Single edits to a minibinder against RecX

The binder covered a mostly helical surface of the regulatory protein RecX from Micrococcaceae, stretching from a partly nonpolar patch near the N-terminus to a region rich in lysine and arginine later in the chain. The binder was a 93-residue design with two helices, the second of which supplied most of the interface. All structures and binding effects were computed rather than measured.

Target sequence: MLLRQLTASDKTAKQLKDKLIEKECPEDIAEEVIERYAEINLVDDERFAKSWTVARARSKGLARGAIKHELRSKGIDDELVAEALEQIDDEAEEQRARELVRVKLRPESMGVDRDRALRRLVGMLGRKGYNGSMAFKVAREEWNDRFGA

Starting binder: SELEELAARRAALERLRRALALAMQPTDKKLDEILAELARNGGGLEVIDLFLQYLHRFFNLEDQYKDVEDELDEVEEEEEELEEEEEERRRRR

The predicted pose of the binder on its target:
């Protein structure tokens, strides 16, 4: 049934409300749409936050800082954000950072300025939400492991 | 070359972005049509469910579009990094 297919796609309450506002949906119709959406389980901020967190860490290597920002921008309450971020294992998060750096370290990287290369790696990890001290540690250690004497 | 591979990847992503934008247009127009019917005639459950069906379809297309935009941004960053590294290697030779 078509409505069962709809229940497979999570949306946040903010996403639904924002679209209805954009369409200038009359209030009485908007209330019915929202009620029906919730009734058939198409919106569930807790479910969204939990599945989004796992998916973003796995597919993009994002750290909890970036995922937190994404969830907040999608209108997820701070309590639900904190609960979703509990799924992130510190050691797995650091390992993902190391994998991101390893992919960026190419044989040709040997021919560039080490300090400049490390700054670019730290910048990349920063954009993915890793804190600066861990980003620098990971970038330096992986560089030394690959190109150290 | 890595830059040639990135250029091919960018071209593919740009084609996909355009296709998604084109697919969103009729879905978005259908949402407007259904909403106009709801406003005139009130909400029957069937018409509300039809609206939800198209709204869900639109959201899925929009999510894919935003994912493609994110990937295009990553490709652009990688292209800039490779160009900087190649220039640095040339200067150090």
């Amino acid at each position: 049934m078509l409505l069962r297919q709809l229940t497979a796609s999570d949306k946040t309450a903010k996403q639904l409300k924002d679209k209805l506002i954009e369409k200038e949906c009359p209030e009485d119709i908007a209330e019915e749409v929202i009620e029906r959406y919730a009734e058939i389980n198409l919106v569930d901020d807790e479910r969204f936050a939990k599945s989004w967190t796992v998916a973003r860490a796995r597919s993009k290597g994002l750290a909890r800082g970036a995922i937190k920002h994404e969830l907040r921008s999608k209108g997820i309450d701070d309590e639900l954000v904190a609960e979703a971020l509990e799924q992130i294992d510190d050691e797995a998060e650091e390992q993902r950072a190391r994998e991101l750096v390893r992919v960026k370290l190419r044989p040709e990287s040997m021919g560039v300025d080490r300090d400049r290369a490390l700054r670019r790696l730290v910048g990349m990890l920063g954009r993915k939400g890793y804190n600066g001290s861990m980003a620098f540690k990971v970038a330096r250690e992986e560089w030394n492991d690959r190109f150290g004497a | 070359s890595e830059l040639e591979e990135l250029a091919a990847r960018r071209a593919a992503l740009e084609r996909l972005r355009r296709a998604l934008a084109l697919a969103m247009q009729p879905t978005d127009k259908k949402l407007d049509e259904i909403l106009a019917e709801l406003a005139r005639n009130g909400g029957g459950l069937e018409v509300i469910d039809l609206f939800l069906q198209y709204l869900h379809r639109f959201f899925n297309l929009e999510d894919q579009y935003k994912d493609v935009e994110d990937e295009l941004d990553e490709v652009e960053e990688e292209e800039e990094e490779l160009e900087e590294e190649e220039e640095e290697r040339r200067r150090r030779r």

Each trial made one edit to the reference, meaning the best design so far, and was compared with it. Edits always refer to binder positions.

Trial 1 introduced Q53F in the second helix, and the design was predicted to bind better. The glutamine had rested against target L2, whereas the phenylalanine covered both L2 and L6. An aromatic ring probably suited these leucines better than a polar amide did. Nearby, binder H56 gained packing against target K11 and Y37. The edit was carried forward into the reference.

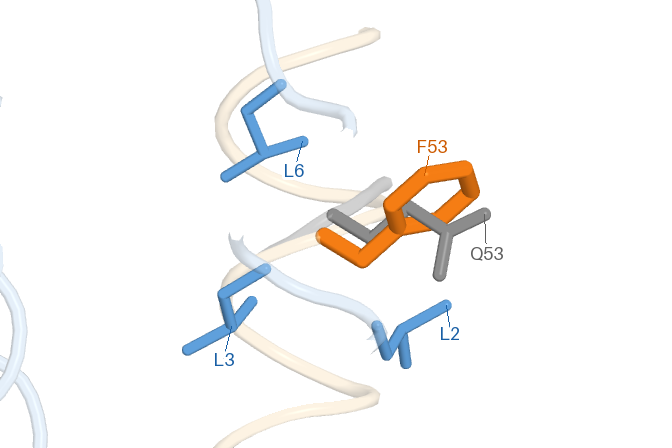
Q53F beside target L2, L3 and L6, with the old side chain in gray, the new one in orange and target residues in blue. These views use one predicted model apiece and draw its polar contacts as dashes; only those that persist from model to model count as bonds in the text.

In trial 2, E84D left predicted affinity essentially unchanged. The glutamate, far along the second helix, only grazed target R120 in the reference, and the shorter aspartate made no lasting contact. There seemed to be little to lose here, and the reference was retained.

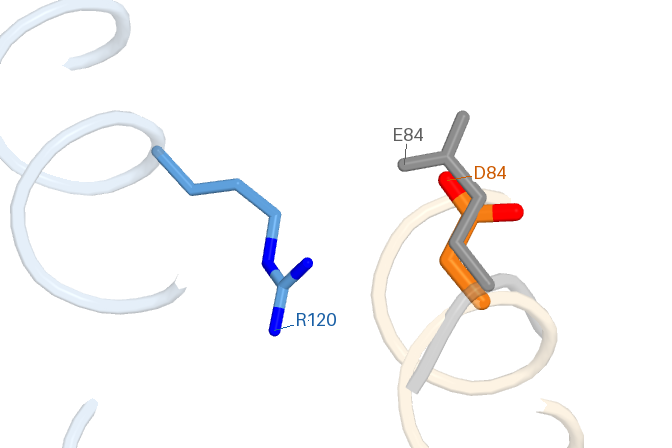
E84D with target R120.

Trial 3 tested H56L in the second helix, which was strongly disfavored by the calculation. The histidine had nestled among target L6, K11, Y37 and L42, hydrogen bonding to Y37 and to the backbone of T7. Leucine kept only the packing against Y37. The site appeared to need a side chain that could both fill space and satisfy polar groups, and leucine cannot do the latter.

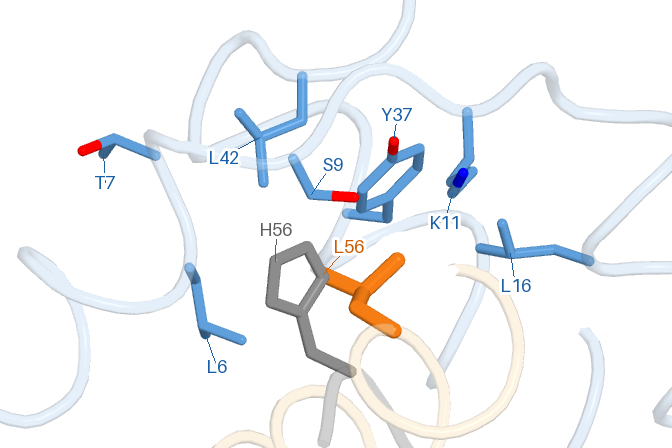
H56L among target L6, T7, K11, Y37 and L42.

F59Y, in trial 4, was predicted to bind much more weakly. The phenylalanine, a turn beyond H56, had lain against target K11, Q15, L16, K19 and Y37. Tyrosine hydrogen bonded to the Q15 backbone but lost L16 and Y37, while binder D63 lost its bonds to K11 and Q15. The added hydroxyl may have been hard to accommodate without disturbing neighboring interactions.

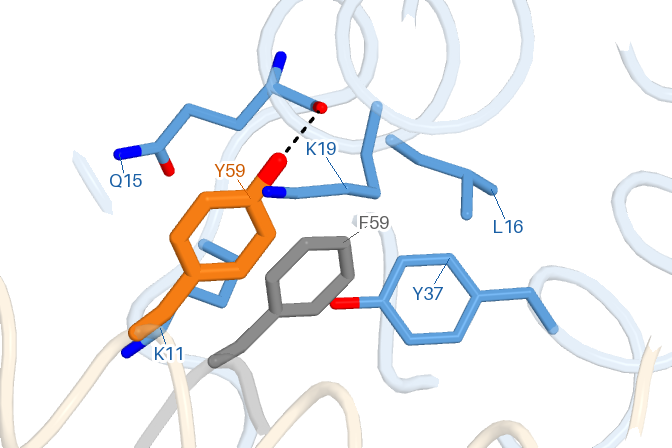
F59Y with target K11, Q15, L16, K19 and Y37.

Trial 5 made the edit N60Y at the next position, and predicted affinity was lower. The asparagine had hydrogen bonded to T7, S9 and K11 in a target loop. Tyrosine found no stable contact, and binder H56 lost much of its packing. A compact amide apparently matched this loop in a way that a large ring could not.

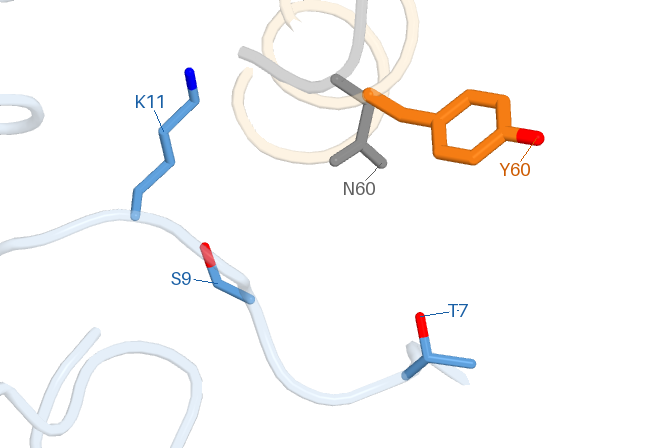
N60Y near target T7, S9 and K11.

In trial 6, F53T was predicted to weaken binding. Where phenylalanine had covered target L2 and L6, threonine merely brushed L2, L3 and L6. Together with the first trial, this suggested that the leucine patch rewarded a large nonpolar side chain.

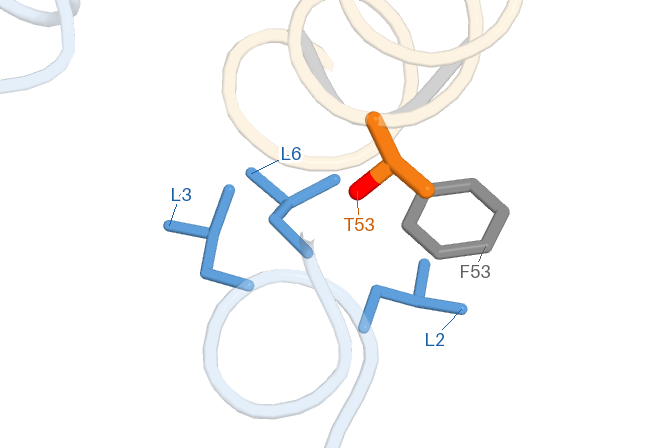
F53T beside target L2, L3 and L6.

With H56K in trial 7, the design was predicted to bind far worse. Lysine lay against target S9 and reproduced none of the histidine's hydrogen bonds, and binder F53, L55 and F59 also lost packing. A flexible, charged chain thus served no better than leucine, pointing to the importance of the ring's shape and bonding geometry.

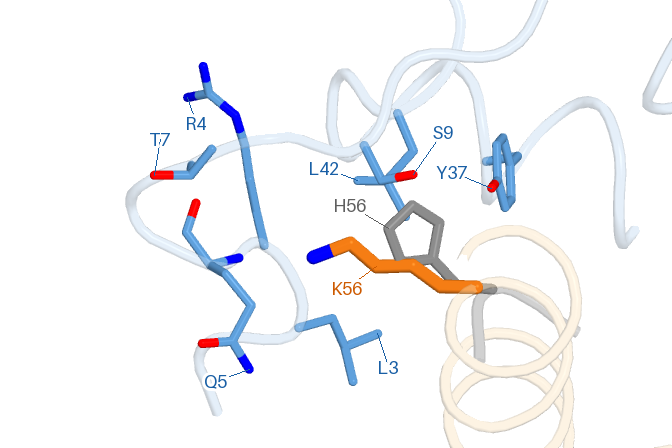
H56K with target T7, S9, Y37 and L42 among the surrounding residues.

Trial 8 examined E84A, which made no appreciable difference to predicted binding. Alanine gave up the glancing contact with target R120 and formed no other. Since both shortening the side chain and removing its charge were tolerated, this position probably contributed little. The reference stayed as it was.

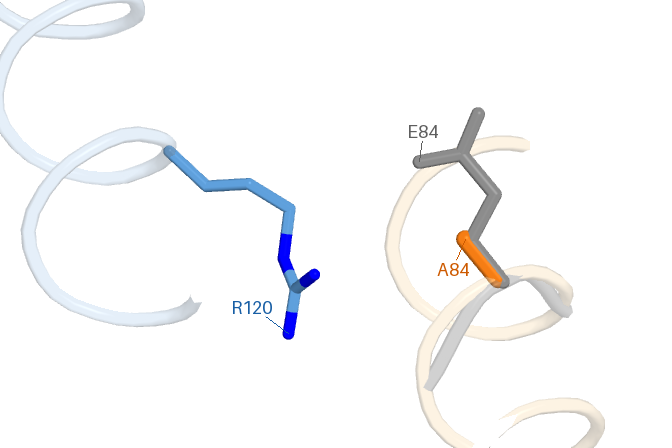
E84A with target R120.

In trial 9, the calculation heavily disfavored L31D in the first helix. The leucine had made only light contact with target K19 and K23, yet with aspartate the complex could not be modelled with confidence. Such slight contacts did not explain the result. One possibility was that the leucine helped hold the binder's helices together, a role poorly suited to a charged group.

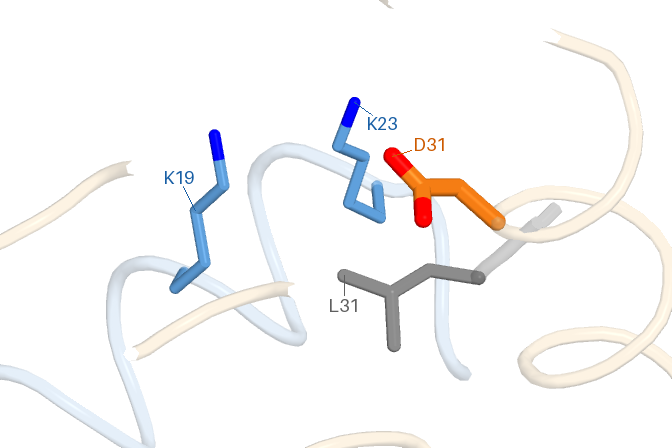
L31D near target K19 and K23.

Trial 10 introduced D63Y in the second helix, and the design was predicted to bind worse. The aspartate had formed a salt bridge with target K11 and a hydrogen bond with Q15. Tyrosine instead leaned on target W52, and binder H56 lost its packing against K11. The new aromatic contact seemed insufficient to replace the polar pairing.

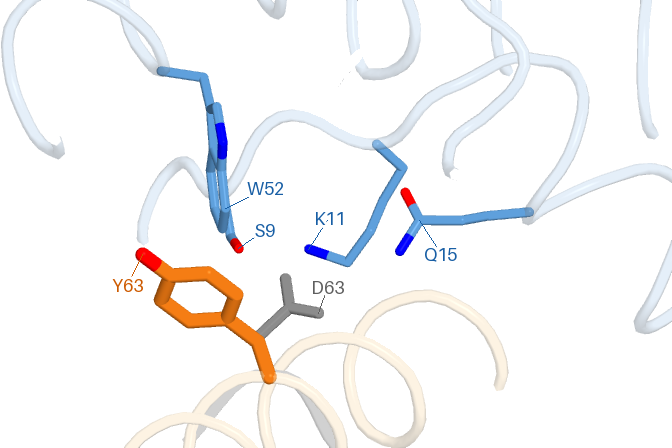
D63Y with target S9, K11, Q15 and W52.

Predicted affinity was about the same after E2H, in trial 11. The glutamate, at the start of the first helix, had packed against target R106 and formed a salt bridge with it, while histidine scarcely reached it. An exposed charge pair at the edge of an interface often adds little, which may have been the case here. The edit was not kept.

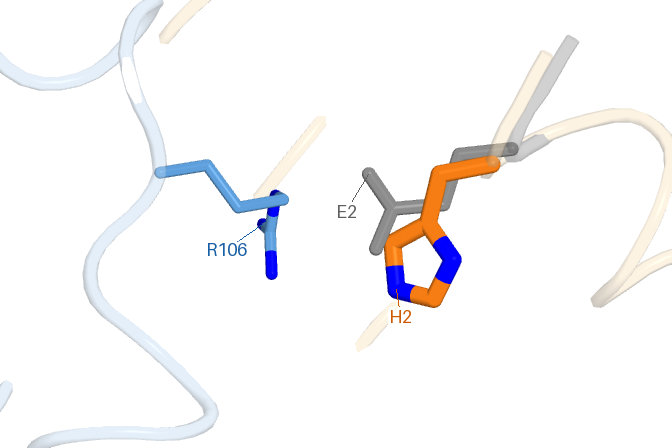
E2H beside target R106.

In trial 12, D49Q was disfavored by the calculation. The aspartate, early in the second helix, had touched target L3 and paired with R36. Neutral glutamine held neither contact, and binder L45 and I48 also came away from R36. The negative charge may have positioned the arginine so that these neighbors could pack against it.

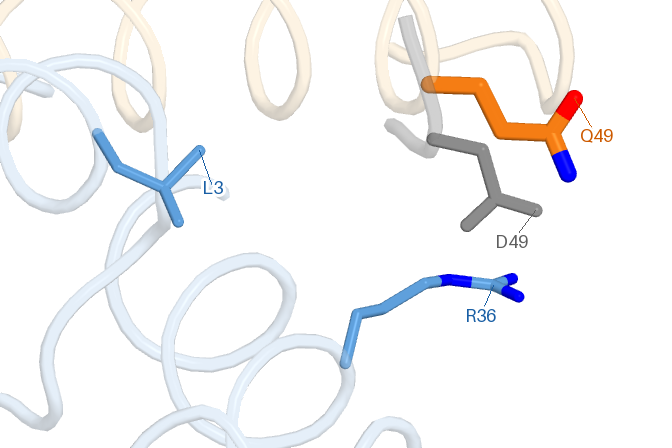
D49Q with target L3 and R36.

Trial 13 tested D70Q, midway along the second helix, and had little effect on predicted binding. A salt bridge to target R56 became a hydrogen bond to the same residue. A neutral polar partner appeared adequate here, and the reference was unchanged.

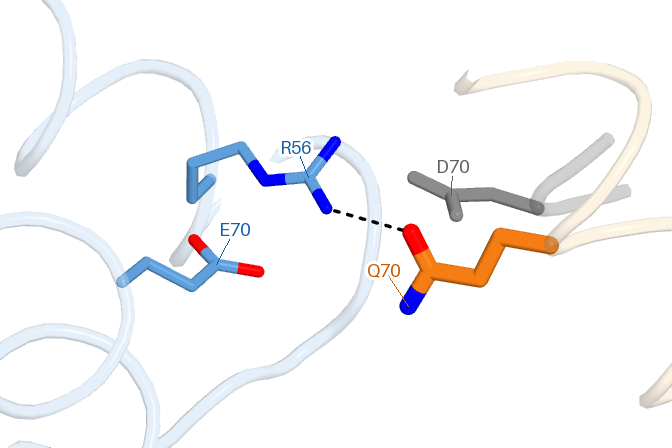
Binder edit D70Q near target R56 and E70.

E74W, one turn further along, was predicted to bind more weakly in trial 14. The glutamate had formed salt bridges with target K60 and K128, whereas tryptophan only skimmed K128. Losing an acid between these lysines was a plausible cause, although binder H56 also lost packing some distance away.

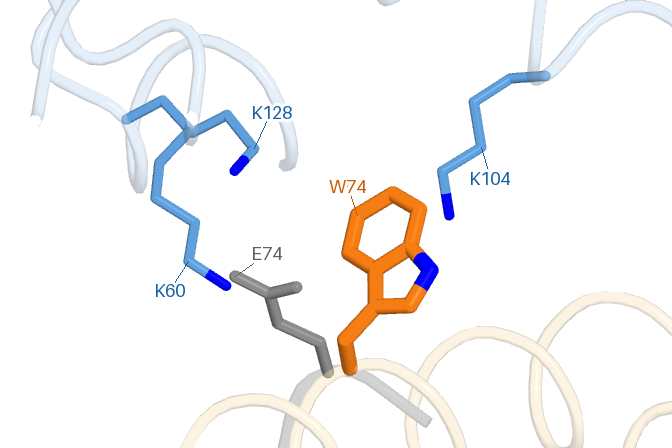
E74W with target K60, K104 and K128.

Trial 15 made the edit L52S in the second helix, which lowered predicted affinity. The leucine had sat against target V33, R36 and Y37. Serine touched L3 and Y37 but lost V33 and R36. The small polar side chain probably left this largely nonpolar stretch of target helix poorly covered.

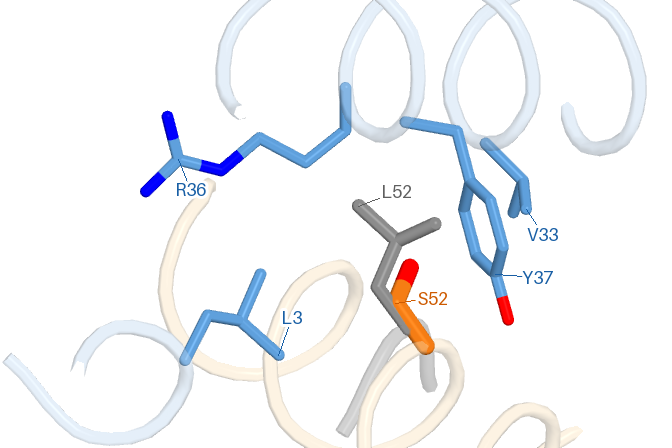
L52S among target L3, V33, R36 and Y37.

In trial 16, F59L was predicted to bind more tightly. Leucine retained the packing against target K11, Q15 and K19 while giving up L16 and Y37. Tyrosine had lost the same contacts, so that loss alone could not account for either outcome. Elsewhere, binder L52 reached target I40, H56 gained a hydrogen bond to the S9 backbone, and E62 replaced D28 as the salt-bridge partner of target K19. A smaller nonpolar side chain may have let the helix settle more closely. This design became the reference.

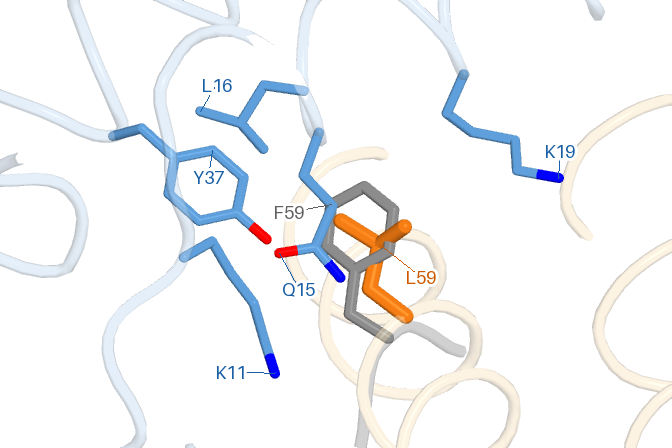
F59L with target K11, Q15, L16, K19 and Y37.

Trial 17 examined R57L in the second helix, and predicted binding was effectively unaltered. Neither arginine nor leucine made a persistent contact with the target, consistent with a position lying outside the interface. The edit was not carried forward.

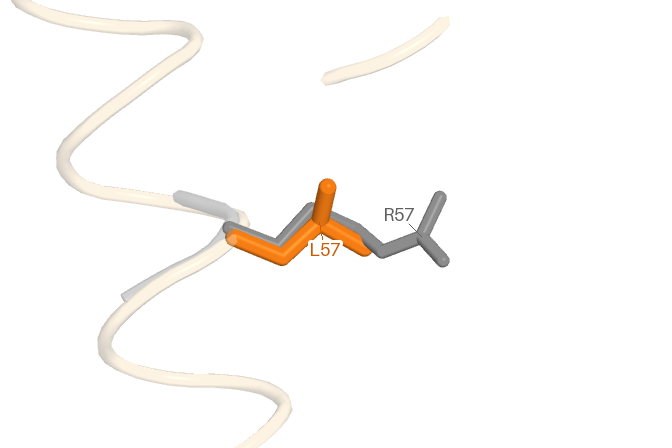
R57L, with no target residue close enough to be drawn.

The best design overall was that of trial 16, carrying Q53F and F59L. It was predicted to bind far better than the starting design, and its interface was modelled with confidence.

Final binder: SELEELAARRAALERLRRALALAMQPTDKKLDEILAELARNGGGLEVIDLFLFYLHRFLNLEDQYKDVEDELDEVEEEEEELEEEEEERRRRR

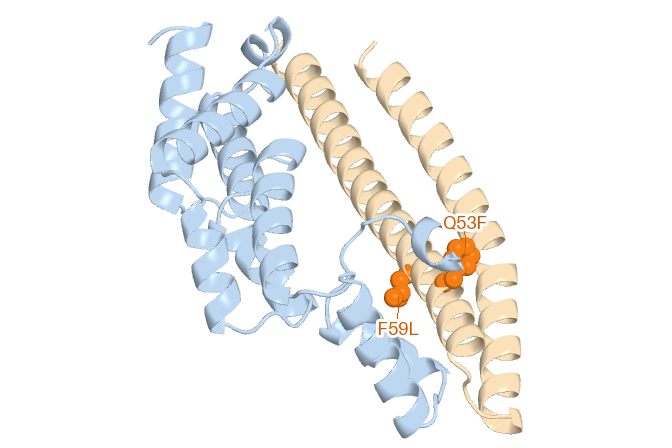
The final complex, with the target in pale blue, the binder in pale orange and the side chains that differ from the start as orange spheres.

Taken together, the predictions favored a closely fitted second helix against the target's N-terminal region. Histidine at binder position 56 combined packing with hydrogen bonds to the target loop and Y37. Around it, the calculation preferred a large nonpolar residue at 53 for target L2 and L6, leucine at 52 for the helix bearing Y37, and leucine over either aromatic residue tried at 59. The favored polar partners were asparagine at 60 for the target's T7–K11 loop, and acids at 49, 63 and 74 for target R36, K11 and K60, respectively. Binder positions 2, 57, 70 and 84 tolerated the edits tried, so not every modelled salt bridge mattered. The predictions argued most strongly against replacing H56, placing tyrosine at 59 or putting an acid at 31, and also against small polar residues at 52 and 53, loss of the charge at 49, and bulky rings at 60, 63 and 74.